The target is a DUF6471 domain-containing protein from Alphaproteobacteria.

Target sequence: MPERTDWEEKAKGILRSEMARHSVTYAQLVEKLAKKGIEDNERNLRNKVSRGKFTAGFLLQCLSALGCTSLQLE

Starting minibinder sequence: SSGEVDVDEAIAAAAEELLNAALRAMNNEDESDYEEAMSNYEEAFELAKNDPRGAELLEFFEYLQDDIEAKFRKNRERREAREKKKS

The predicted pose of the binder on its target:
């Protein structure tokens, strides 16, 4: 049974995997988000991603900024 | 019998479809696929209503849906503001 904490771990894994695949650092992701009008800073972004405490909408904003066109929850 | 569907797997598949449709909408500012994916997502919830575990998942996905829609609304507002400056 998926729970909210299971979702949080899955979302963290997806985002970290896509950053690694695209060779994008947290600082670079902050810049990419800023170009889309989404304000953050490296410290806050790093903390949110490491704890998995971000929303699905934020995940999608990050994936879009990275240029991802699809995701898999597996 | 052999065609029995695991409710957790069906809901996860529908959530993946919804997230992918939302991602495409954000990339292209095209929401056409999103409404179909939302309909399929709601069908998966109908399957889950009679499962005790479905209630917990329903709460999570209602939260997910609200957040995605809020992000779309903000993007639409930004686009409309940009278009107004062009005139």
């Amino acid at each position: 049974m998926p729970e909210r904490t299971d979702w949080e771990e899955k979302a963290k894994g997806i985002l970290r995997s896509e950053m690694a695949r695209h060779s994008v650092t947290y600082a670079q992701l902050v810049e990419k988000l800023a170009k889309k009008g989404i304000e953050d800073n490296e410290r806050n972004l790093r903390n949110k991603v490491s704890r998995g405490k971000f929303t699905a909408g934020f995940l999608l904003q990050c994936l879009s900024a990275l240029g991802c066109t699809s995701l898999q929850l597996e | 019998s052999s065609g029995e569907v695991d409710v957790d797997e069906a809901i996860a598949a529908a959530a993946e479809e919804l997230l992918n449709a939302a991602l495409r909408a954000m990339n292209n500012e095209d929401e056409s696929d999103y409404e179909e994916a939302m309909s399929n997502y709601e069908e998966a919830f109908e399957l889950a209503k009679n499962d005790p575990r479905g209630a917990e998942l329903l709460e999570f996905f209602e939260y997910l849906q609200d957040d995605i829609e809020a992000k779309f609304r903000k993007n639409r507002e930004r686009r409309e503001a940009r278009e107004k400056k062009k005139s």

All structures and binding effects described here, however plausible, are predictions rather than measurements.

## Mutant 1

The Asp67→Ala/Lys71→Leu mutant's predicted affinity is far lower than that of the parent sequence, the best design so far. In the binder's helix 4, Asp67 hydrogen-bonds to target Thr55 and the Gly57 backbone, while Lys71 rests against target Gln61. Alanine cannot make those bonds, which may explain why no reliable complex emerges.

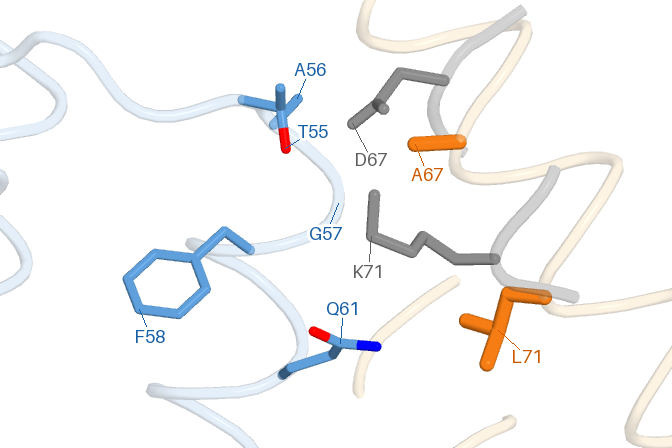
Asp67→Ala/Lys71→Leu, with old side chains gray, new ones orange, and target residues, including Thr55, Gly57 and Gln61, blue. The close-ups each come from a single predicted structure, whose polar contacts are dashed; the description keeps to bonds found in a majority of the models.

## Mutant 2

With Leu19→Tyr/Arg78→Trp, modelled engagement with the target fades. Binder Leu19, in helix 1, nestles among target Leu60, Leu71 and Leu73, where a larger, hydroxyl-bearing ring probably fits poorly. Binder Arg78 only grazes target Lys36, though its substitution may also contribute.

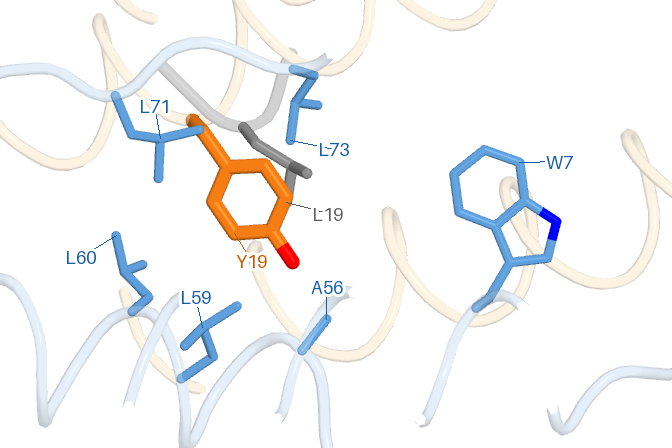
Leu19→Tyr beside target Leu60, Leu71 and Leu73.

## Mutant 3

With Glu16→Asp/Arg78→Lys in place, the binder is expected to bind worse. Both substitutions preserve charge, but Glu16 in helix 1 lies along target Gln72 and Leu73, and the shorter aspartate may not reach them.

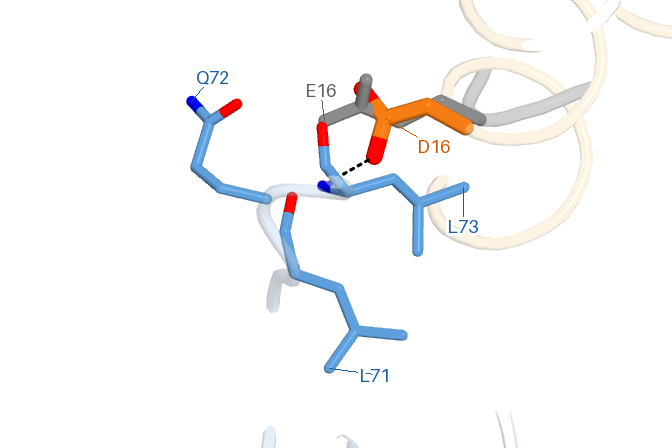
Glu16→Asp near target Leu71, Gln72 and Leu73.

## Mutant 4

Against the parent sequence, Asn27→Gln/Leu64→Phe sharply lowers predicted affinity. Binder Asn27 hydrogen-bonds to target Ser64 and the Cys68 backbone, and an extra methylene could misalign its amide. In helix 4, Leu64 touches target Ala56, where phenylalanine may be too bulky.

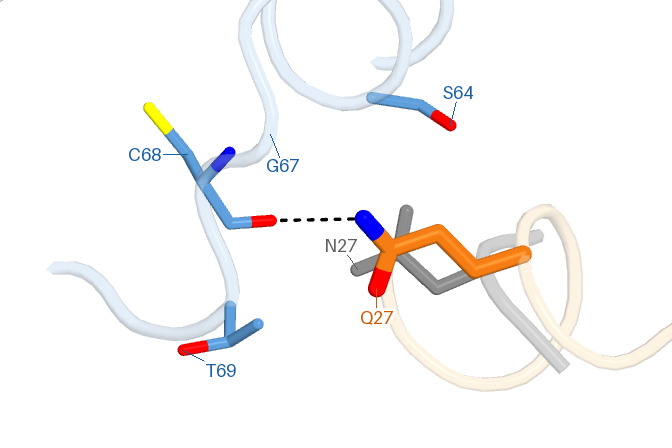
Asn27→Gln near target Ser64 and Cys68.

## Mutant 5

The Asp8→Leu/Met26→Lys mutant's computed affinity is far below the parent's. In helix 1, Asp8 has no stable target contact, whereas Met26 leans on target Leu60 and Gln61. Placing a charge against that leucine is the likelier cost.

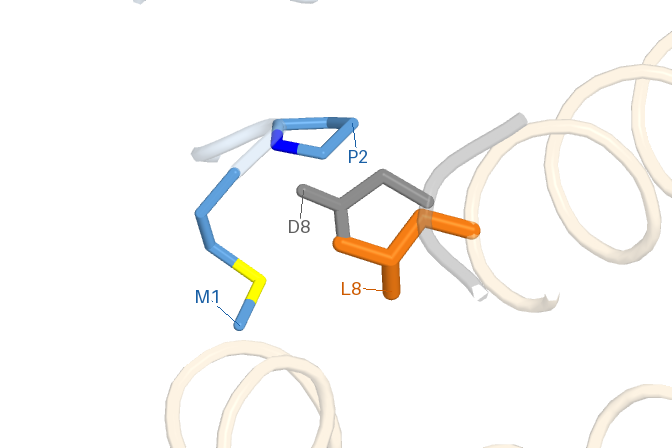
Asp8→Leu, overlaid on the parent's pose, with target Met1 and Pro2.

## Mutant 6

Predicted engagement fades markedly with Leu23→Ile/Arg78→Ala. Binder Leu23 fits between a target helix (Leu60, Leu63, Ser64) and the following loop (Cys68, Thr69, Ser70). Isoleucine is similarly hydrophobic but branches nearer the backbone, so shape may matter here.

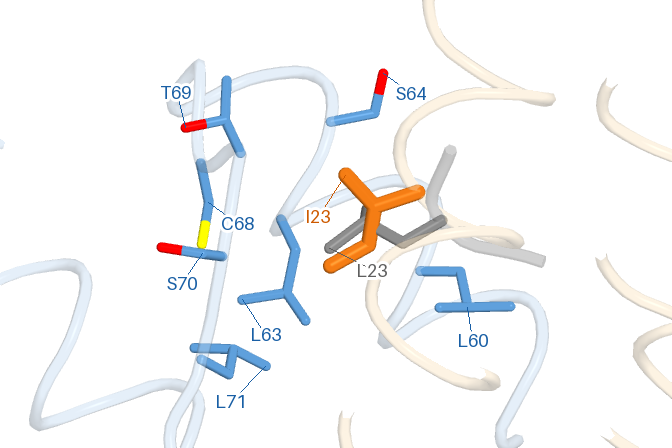
Leu23→Ile among target Leu60, Leu63, Ser64 and Cys68 through Leu71.

## Mutant 7

Carrying Ala15→Lys/Phe60→Val, the binder is predicted to bind far worse. Phe60 in helix 3 lies against target Trp7, and valine offers that indole much less surface. Binder Ala15 only brushes target Leu73, but lysine could bring unwelcome charge there.

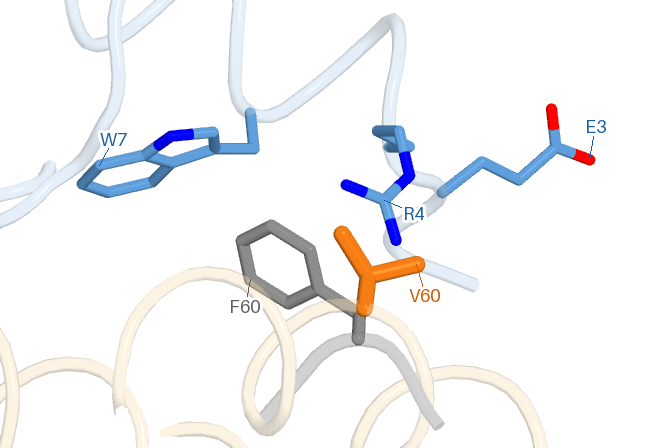
Phe60→Val, overlaid on the parent's pose, with target Glu3, Arg4 and Trp7.

## Mutant 8

Relative to the parent sequence, still the starting design, Arg53→Glu/Phe60→Asp lowers modelled affinity. Binder Arg53 has no persistent target contact in this parent, so suspicion falls on trading the ring beside target Trp7 for a small carboxylate.

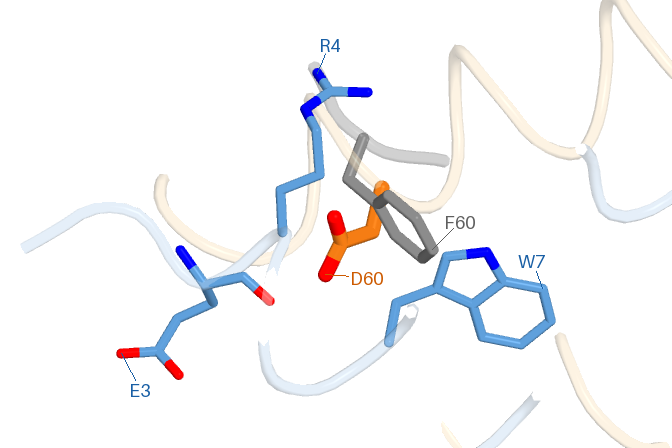
Phe60→Asp with target Glu3, Arg4 and Trp7.

## Mutant 9

The Phe60→Trp/Tyr63→Gly mutant's predicted affinity is far higher than the parent's. Where phenylalanine meets only target Trp7, tryptophan also reaches Ala11, Thr55, Ala56 and Leu59. Its indole NH hydrogen-bonds to the target's Phe54 backbone, and its main chain bonds to that of Ala56.

Gly63, in a binder loop, gives up tyrosine's faint touch on target Thr55. Elsewhere, binder Ala15 gains contact with target Trp7 and binder Phe61 with target Ala56, while Lys71 leaves target Gln61. Tryptophan's contacts suggest an explanation, but glycine's share cannot be separated. Both substitutions enter the parent sequence.

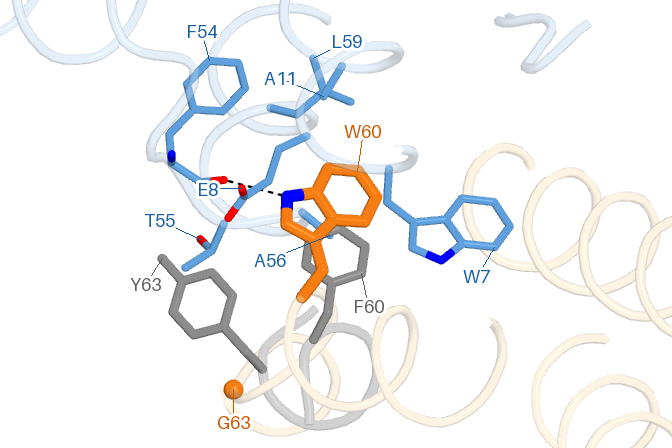
Phe60→Trp/Tyr63→Gly, with the old binder overlaid on the new pose, near target Trp7, Ala11, Phe54 and Ala56.

## Mutant 10

With Leu23→Asn/Phe61→Leu, computed engagement weakens greatly. Asparagine puts a polar amide where binder Leu23 meets target Leu63, and leucine removes the helix 3 ring resting on target Ala56. Either could undermine hydrophobic packing.

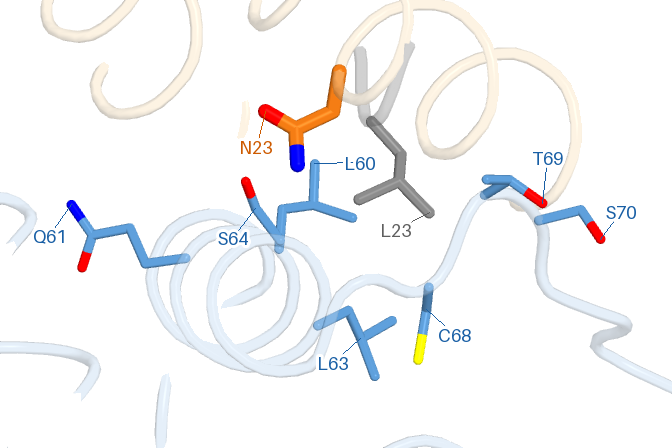
Leu23→Asn, overlaid on the parent's pose, near target Leu63, Ser64, Thr69 and Ser70.

## Mutant 11

With Arg53→Trp/Trp60→Tyr in place, binding is expected to be much worse. Binder Tyr60 keeps only the contact with target Trp7, losing the hydrogen bonds and wider packing, so it resembles the original phenylalanine. Binder Arg53 touches Trp7 in the current parent, whereas Trp53 merely skims target Glu3. Binder Phe61 also loses target Ala56, although Leu23 gains target Leu60.

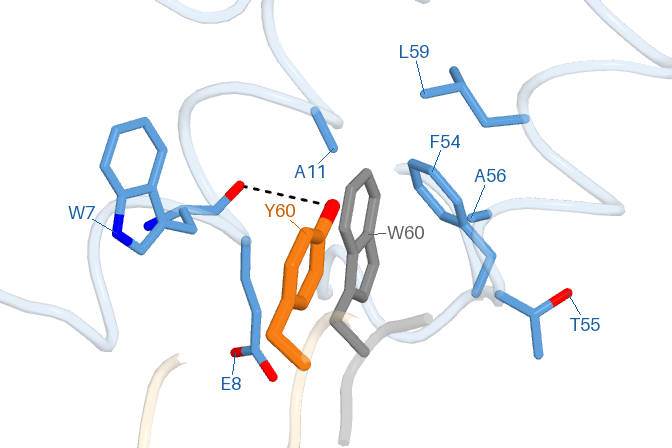
Trp60→Tyr near target Trp7, Phe54 and Ala56.

## Mutant 12

Taking the parent as baseline, Leu19→Glu/Asn27→Val steeply lowers predicted affinity. No dependable complex is modelled, but glutamate would bury a charge among the target's leucines, and valine cannot reproduce asparagine's hydrogen bonds to target Ser64 and Cys68.

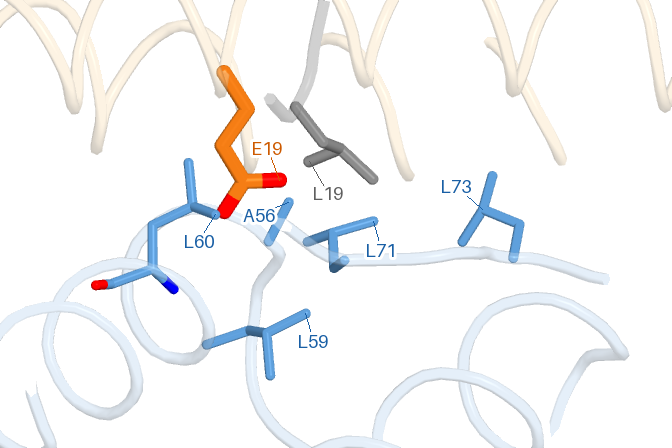
Leu19→Glu, overlaid on the parent's pose, among target Leu60, Leu71 and Leu73.

## Mutant 13

The Ala15→Glu/Asn20→Trp mutant's modelled affinity falls far short of the parent's. Binder Asn20 sits against target Ser70 and hydrogen-bonds to the Leu71 backbone, an arrangement that bulky tryptophan probably disrupts. Glu15 would also put a charge beside target Trp7.

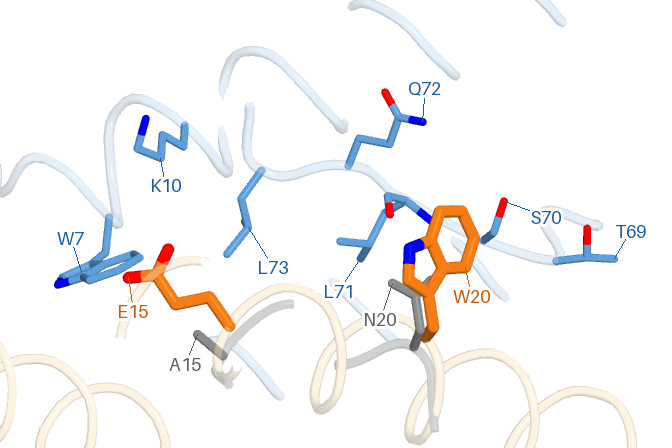
Ala15→Glu/Asn20→Trp, overlaid on the parent's pose, near target Trp7, Ser70 and Leu71.

## Mutant 14

With Ile11→Leu/Lys71→Gln, predicted engagement strengthens. In helix 1, Ile11 scarcely reaches target Trp7, whereas leucine settles against it, perhaps because it branches farther out. Binder Ala12 replaces Ala15 against that ring, and Glu16 gains a hydrogen bond to the target's Leu73 backbone. Binder position 71 makes no lasting contact before or after, though an indirect effect is possible. Both substitutions join the parent sequence.

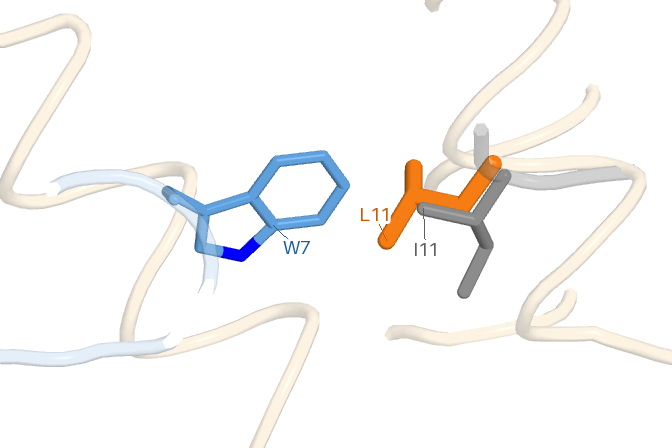
Ile11→Leu beside target Trp7.

## Mutant 15

Bearing Glu16→Lys/Leu57→Val, the binder is predicted to bind far worse. Lysine reverses the charge and probably forfeits the bond to the target's Leu73 backbone. Valine shortens a helix 3 side chain that contacts target Trp7, possibly leaving a gap.

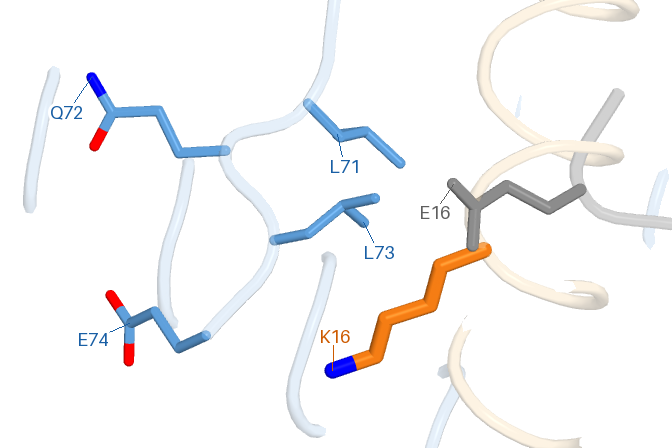
Glu16→Lys near target Gln72, Leu73 and Glu74.

## Mutant 16

Compared with the parent sequence, Ala12→Ile/Lys74→Ile lowers computed affinity. Binder Ile12 keeps target Trp7 and adds Leu73 and Glu74, Ile74 reaches target Gly37, and Leu23 picks up target Leu60. However, binder Glu16 loses its hydrogen bond to Leu73, and binder Arg53 loses both its packing and its backbone hydrogen bond with Trp7. The new contacts apparently do not repay those lost.

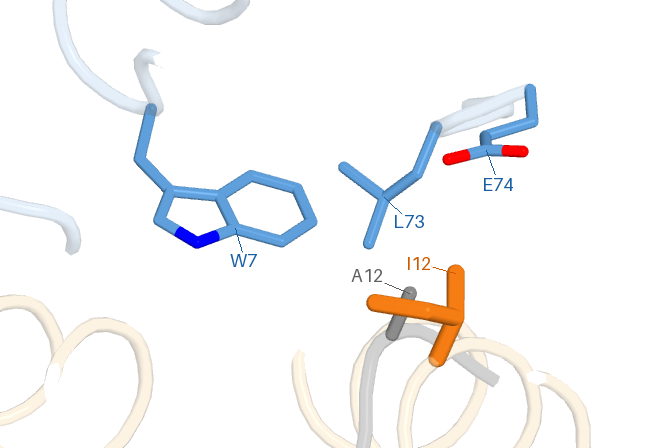
Ala12→Ile near target Trp7, Leu73 and Glu74.

## What this target wants

The best design overall is mutant 14, which carries Ile11→Leu/Phe60→Trp/Tyr63→Gly/Lys71→Gln and is predicted to bind far better than the start.

Final sequence: SSGEVDVDEALAAAAEELLNAALRAMNNEDESDYEEAMSNYEEAFELAKNDPRGAELLEWFEGLQDDIEAQFRKNRERREAREKKKS

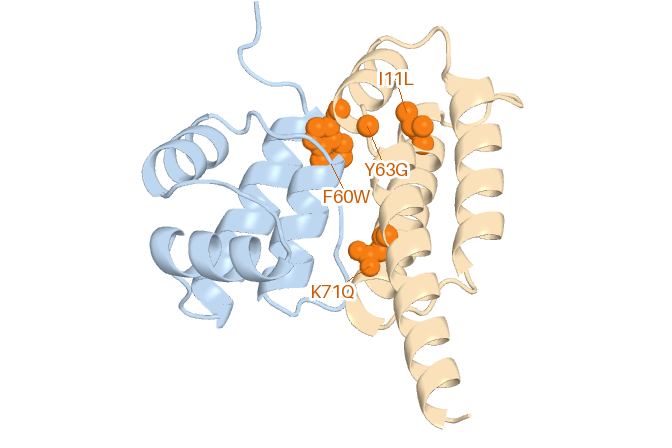
The final complex, with the target pale blue, the binder pale orange, and side chains that differ from the start as orange spheres.

The predictions favor tryptophan at binder position 60, where it packs between the target helices bearing Trp7 and Ala56 and hydrogen-bonds to the Phe54 backbone. They also favor surrounding target Trp7 with binder Leu11, a small Ala12, Arg53 and Leu57, while binder Phe61 covers target Ala56. Gly63 and Gln71 are carried along, but their own contributions are unknown.

Along helix 1, the favored pattern is hydrophobic Leu19, Leu23 and Met26 against the target's leucine-rich surface, with polar Glu16, Asn20 and Asn27 bonding to the backbone of its C-terminal loop.

Because substitutions come in pairs, individual blame remains an inference. Still, the predictions argue against charged or polar groups at the hydrophobic positions, smaller residues at binder position 60, and added bulk that displaces hydrogen bonds. Even conservative changes in length or branching at binder positions 16, 23 and 27 deserve caution.